Designing a minibinder against RNA pyrophosphohydrolase

A phenylalanine, set in a helix beside a lysine, offered its aromatic ring at the binding site of the target, RNA pyrophosphohydrolase from Alphaproteobacteria. Variants of a 67-residue minibinder were each compared with the best design so far, called the reference. All structures and effects on binding were computed, and none was tested by experiment.

Target sequence: MNDRQSETIRAKSIGAKSIRADDLPYRPCVGMMLLNHQGLVWTGKRIDTAALAWQMPQGGIDPGESPEQAALRELKEETGIDDVQILDQLAQPLFYDLPDELLGKAWKGRYRGQRVHWFAMRFLGDDQAIDLGGPHQEFSAWRWQEPAALPDHIVSFKRPMYEQVMAGFAHLLGPSG

Starting binder: QTAEDYYNFFKKRYGDDEEGLEIIKKLALIDSSFLDLLIDILKDDYENFTFEDIVNIVLKYRERLKQ

Predicted structure:
Amino acid sequence: MNDRQSETIRAKSIGAKSIRADDLPYRPCVGMMLLNHQGLVWTGKRIDTAALAWQMPQGGIDPGESPEQAALRELKEETGIDDVQILDQLAQPLFYDLPDELLGKAWKGRYRGQRVHWFAMRFLGDDQAIDLGGPHQEFSAWRWQEPAALPDHIVSFKRPMYEQVMAGFAHLLGPSG
Amino acid sequence: QTAEDYYNFFKKRYGDDEEGLEIIKKLALIDSSFLDLLIDILKDDYENFTFEDIVNIVLKYRERLKQ
Repeated sequence: MNDRQSETIRAKSIGAKSIRADDLPYRPCVGMMLLNHQGLVWTGKRIDTAALAWQMPQGGIDPGESPEQAALRELKEETGIDDVQILDQLAQPLFYDLPDELLGKAWKGRYRGQRVHWFAMRFLGDDQAIDLGGPHQEFSAWRWQEPAALPDHIVSFKRPMYEQVMAGFAHLLGPSG
Repeated sequence: QTAEDYYNFFKKRYGDDEEGLEIIKKLALIDSSFLDLLIDILKDDYENFTFEDIVNIVLKYRERLKQ
């Protein structure tokens, strides 16, 4: 938010259509770090992206849902997985701010960025139960990924958040072998 | 992924506006991270943006990079 260009644009936008980040709330979202019994993390390859990247499941919180309810629902919708145990939740959500070029435009202009509540979960099912072909298909492929390699396979704008998630759940990310 | 991957992604979604697609491709050669962010946001919101909107967002960002 302290980008010199962003400050200049805001000063130039003190006109009839000025939009300020301070005037908008964050979009409430969840993210799910799903671990198997070997300590590997579930990642999926997104259908709707130009980049080859592998990401953890995430999605918005619907009106009336708790973050935990949203996490379980989004996981099921995106991966077919419902046989899980919640291991932990980050004590604080993590935030991502929209760049100025998208303020007033993204998400119908309603949000300044995303507030993401992160959950760590244990997969209790069999890999054969994983099903990406639901009506709202988000991923075209999936894999179990070593946690240490996770930041290297995500798009660069998500890397700082993923590093914070891994740090916050470091107590769950031990050597498996 | 390459600048051509971004060109093809937007062409498939929005059609054959060659001038706009080349603007996208040019940014992809300089800073594909902004395009990745834009695509991520658009997945839930594609119908609320015209391709002209997207091109204008990209051009505004490119102007900010010059500063």

At the start, the binder's third helix lay across that ring, target Phe157, and reached target Pro99 and Trp107. Its first helix rested on the target loop around Ala50, and its fourth met target Glu101, Leu102 and Lys105.

Changing Ile57 to Val, in the binder's fourth helix, left predicted engagement comparable to the reference. The shorter side chain kept touching target Leu102 but lost Lys105, while binder Phe49 gained contact with that leucine. The starting design remained the reference.

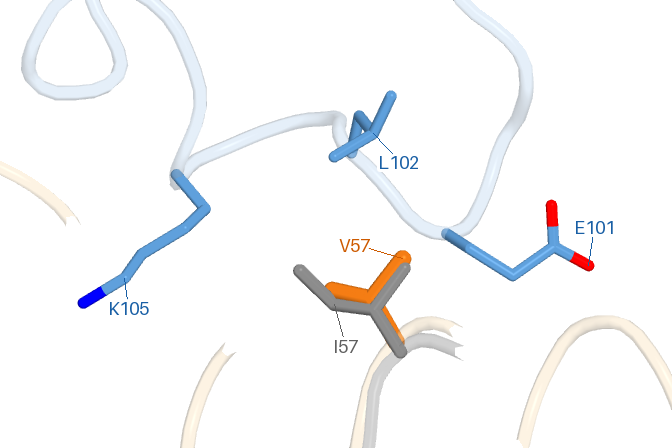
Ile57 to Val, with the old side chain gray, the new one orange, and target Glu101, Leu102 and Lys105 blue. The close-ups each come from a single predicted structure, whose polar contacts are dashed; the text counts only contacts that most of the models share.

Leu37 to Arg, in the third helix, improved predicted binding. The arginine gave up leucine's contact with target Tyr96 but still lay against Pro99 and Phe157, and it hydrogen-bonded to the backbone of target Asp97. Its long stem probably preserved nonpolar packing while its tip found a polar partner. This variant became the reference.

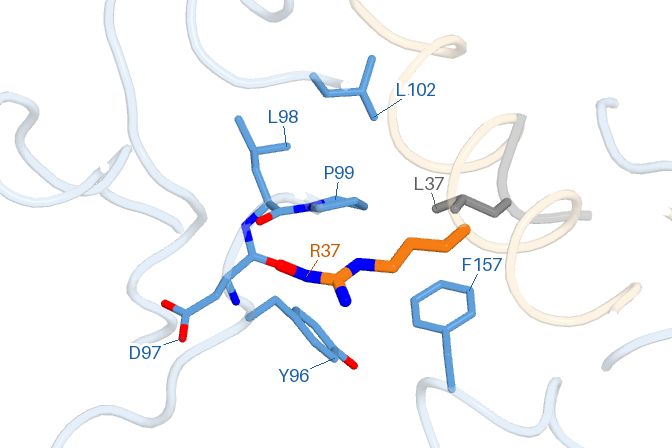
Leu37 to Arg near target Tyr96, Asp97, Pro99 and Phe157.

With Lys26 to Met, Ser33 to Gly, Arg37 to Lys and Leu38 to Phe, the modelled bond with the target was far weaker. Methionine in the second helix lost a salt bridge to target Glu7. In the third helix, glycine lost the hydrogen bond to target Ser156, lysine lost the one to Asp97, and phenylalanine still touched Leu102. The polar losses may have added up, but no replacement could be blamed alone, and none was kept.

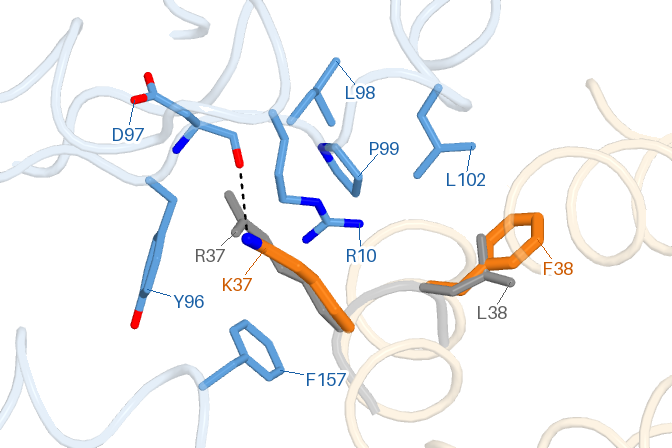
Arg37 to Lys and Leu38 to Phe near target Asp97, Pro99, Leu102 and Phe157.

As for Gln1 to Arg, Asp5 to Asn, Ile41 to Leu and Glu52 to Asn, the binder was predicted to bind far worse. Its first residue left target Ala50, Ala51 and Leu52, and position 52 traded a salt bridge with target Arg10 for a hydrogen bond. Position 5 still only grazed the target, while position 41 added contact with target Leu102. The cause could not be isolated, and the reference stood.

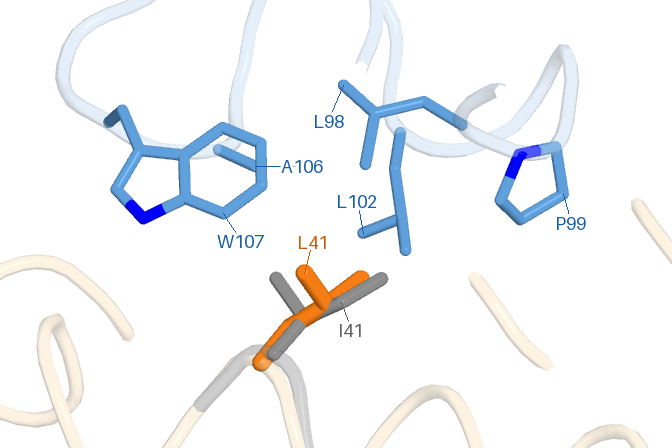
Ile41 to Leu near target Leu98, Leu102 and Trp107.

For the binder carrying Phe9 to Tyr, computed association was on par with the reference. Either ring, projecting from the first helix, covered target Asp48, Thr49 and Ala50. The new hydroxyl bonded to that aspartate's backbone without evident benefit, and the variant was set aside.

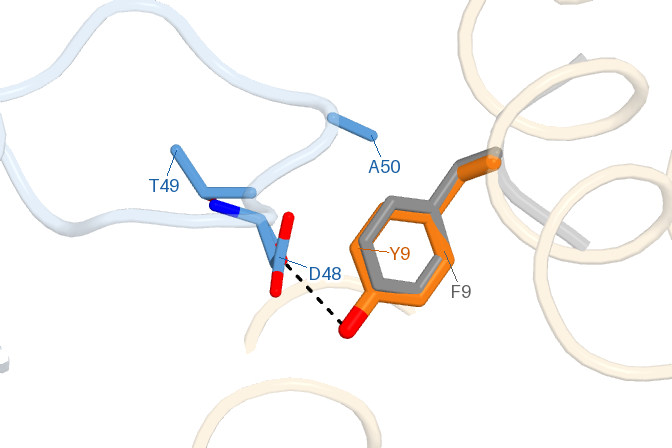
Phe9 to Tyr beside target Asp48, Thr49 and Ala50.

Bearing Phe49 to Trp, in the loop before the fourth helix, the binder was expected to bind more strongly. Both rings touched target Leu102, Lys105 and Ala106, but the larger indole may have covered them more fully. Among other shifts, binder Asn48 gained a backbone hydrogen bond with target Lys105, while binder Tyr46 let go of target Asp48. Trp49 joined the reference.

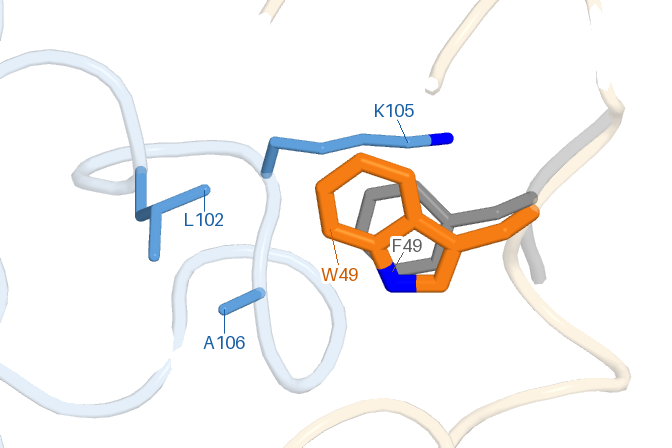
Phe49 to Trp beside target Leu102, Lys105 and Ala106.

The combined effect of Tyr7 to Glu, Leu27 to Phe, Arg37 to Leu and Trp49 to Phe was a large drop in predicted engagement. Binder positions 7 and 27 had no lasting target contact before or after. Leucine lost the arginine's hydrogen bond, which by then went to target Gln114, and the smaller ring at 49 retained only target Lys105. Undoing earlier gains plausibly contributed, though effects on the binder's fold were also possible. The reference was unchanged.

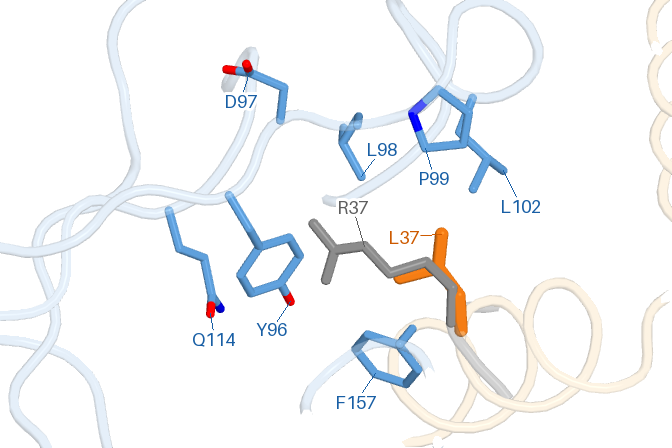
Arg37 to Leu near target Tyr96, Pro99, Gln114 and Phe157.

Asp45 to Phe, in the third helix, sharply reduced predicted binding. Aspartate had hydrogen-bonded to the backbone of target Trp107. Phenylalanine touched target Arg27, Trp107 and Gln114 but could not make that bond, and binder Asp17 and Glu19 lost their salt bridges to target Arg10. Extra packing apparently could not substitute for a well-placed polar group, so Asp45 stayed.

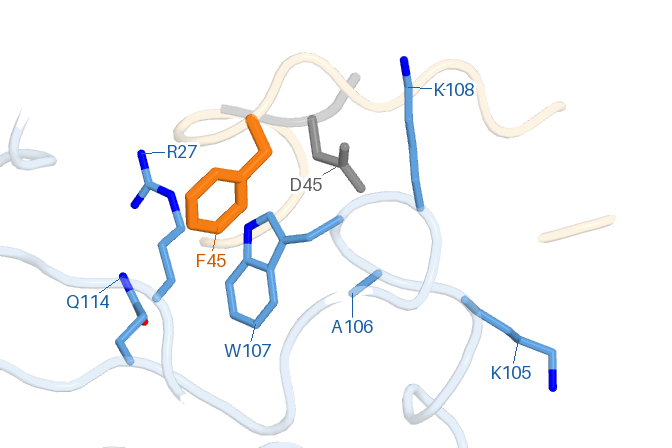
Asp45 to Phe near target Arg27, Trp107 and Gln114.

In the variant combining Phe9 to Tyr, Ile54 to Val, Ile57 to Val and Tyr61 to Arg, the modelled bond was stronger. In the fourth helix, Arg61 added a salt bridge to target Glu101, which tyrosine had merely touched, and binder Arg64 gained one to target Asp100. Binder Tyr9 covered the same loop, position 57 shifted from target Glu101 to Leu102, and position 54 stayed off the interface. Charge pairing was a plausible explanation, since the replacements at 9 and 57 had been neutral alone, but Arg61 was never tested separately. All four were carried forward.

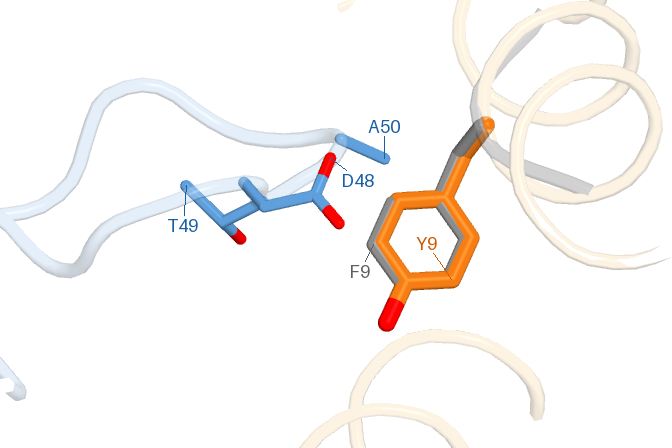
Phe9 to Tyr, within the combined variant, beside target Asp48, Thr49 and Ala50.

With Asp17 to Phe, Glu19 to Tyr, Asp36 to Ser and Arg62 to Gln, predicted binding ended up far worse. In the reference, binder Asp17 and Glu19 paired with target Arg10, binder Arg62 paired with target Glu7, and binder Asp36 lay against target Val155 and Phe157. Removing these charges may have hurt, but the variant could not be placed reliably, leaving its contacts unknown. It was dropped.

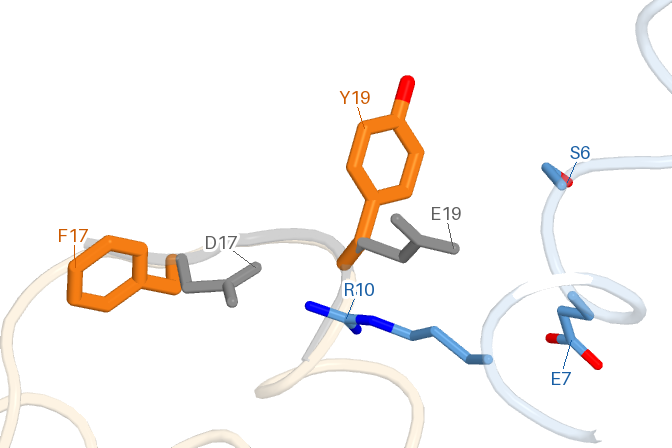
Glu19 to Tyr and Asp17 to Phe, overlaid on the reference pose, near target Ser6, Glu7 and Arg10.

For the binder carrying Asp17 to Ser, Leu38 to Phe, Glu52 to Asp and Val55 to Met, computed association was strongly disfavored. Binder positions 17, 52 and 55 had all met target Arg10, whereas position 38 had only brushed target Leu102. Disruption around that arginine was possible, but no trustworthy pose emerged to confirm it. The reference stood.

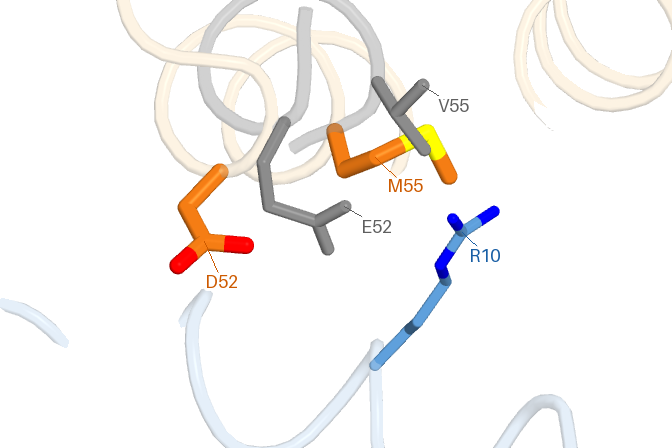
Glu52 to Asp and Val55 to Met, overlaid on the reference pose, near target Arg10.

Bearing Glu52 to His, in the fourth helix, the binder had about the same predicted affinity. Histidine made no stable target contact, and the salt bridges from binder positions 52 and 17 to target Arg10 disappeared. Those pairings therefore seemed dispensable here. The replacement was not kept.

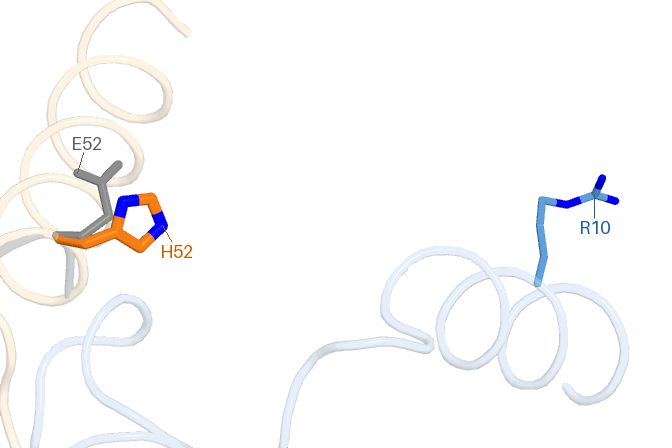
Glu52 to His near target Arg10.

The effect of Asp36 to Glu on predicted engagement was negligible. Either acid, on the third helix, rested against target Val155 and Phe157, suggesting room for the extra methylene but no reward for it. The reference kept Asp36.

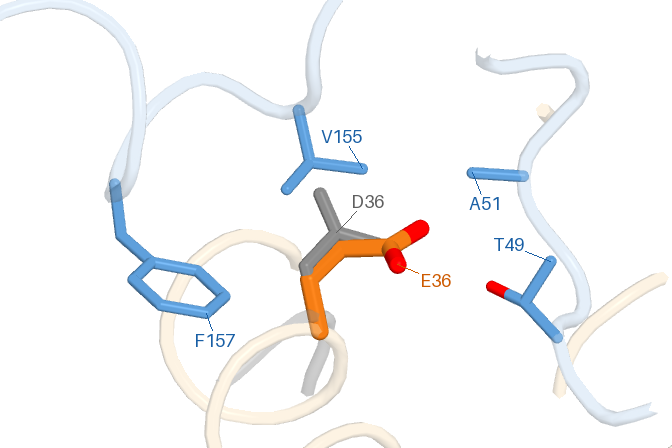
Asp36 to Glu beside target Val155 and Phe157.

Tyr9 to Met did essentially nothing to modelled binding. Methionine held target Asp48 and Thr49 but lost Ala50, and binder Arg13 lost its salt bridge to target Asp48. A ring thus appeared optional here, although Tyr9 was retained.

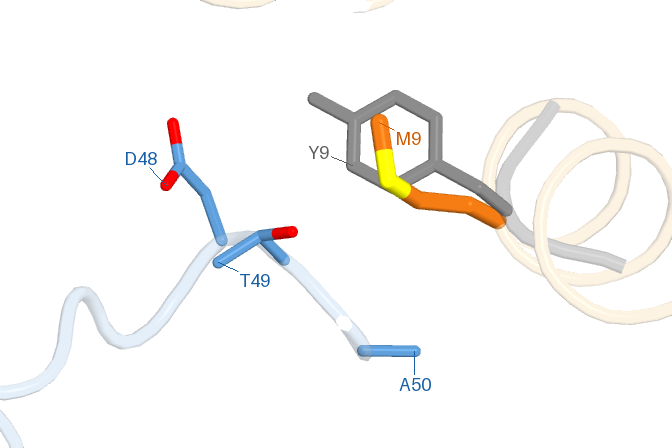
Tyr9 to Met beside target Asp48, Thr49 and Ala50.

In the Phe34 to Trp variant, the computed bond was about as strong as in the reference. The larger third-helix ring still touched target Pro99, Glu101 and Leu102 and added a hydrogen bond to the glutamate. Packing lost at binder Ile41 and Lys43 may have offset this, and the reference stayed.

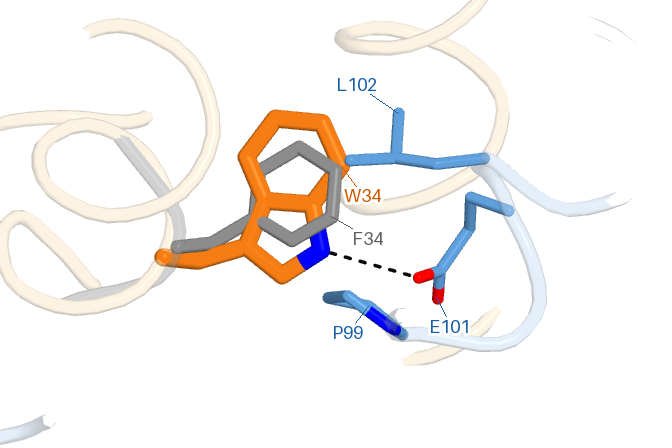
Phe34 to Trp beside target Pro99, Glu101 and Leu102.

The best design overall carried Phe9 to Tyr, Leu37 to Arg, Phe49 to Trp, Ile54 to Val, Ile57 to Val and Tyr61 to Arg. It was predicted to bind far better than the start, with a confidently modelled interface.

Final binder: QTAEDYYNYFKKRYGDDEEGLEIIKKLALIDSSFLDRLIDILKDDYENWTFEDVVNVVLKRRERLKQ

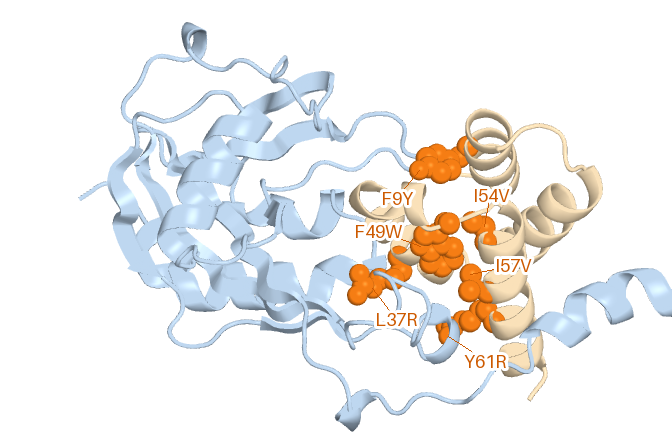
The final complex, with the target pale blue, the binder pale orange, and side chains that differ from the start as orange spheres.

The predictions favored a binder with arginine at 37, lying on target Pro99 and Phe157 while reaching a polar partner, and tryptophan at 49 against target Lys105 and Ala106. They also favored aspartate over phenylalanine at 45, by the backbone of target Trp107. Single replacements supported each of these choices, whereas arginine at 61, facing target Glu101, was supported only in combination. Binder Asp40 paired with target Arg46 and Lys158 at both start and finish but was never varied. Binder positions 9, 34 and 57 tolerated other largely nonpolar side chains, and 36 accepted either acid. The predictions argued against trading the third helix's hydrogen bonds for nonpolar bulk and, less certainly, against changing several partners of target Arg10 at once.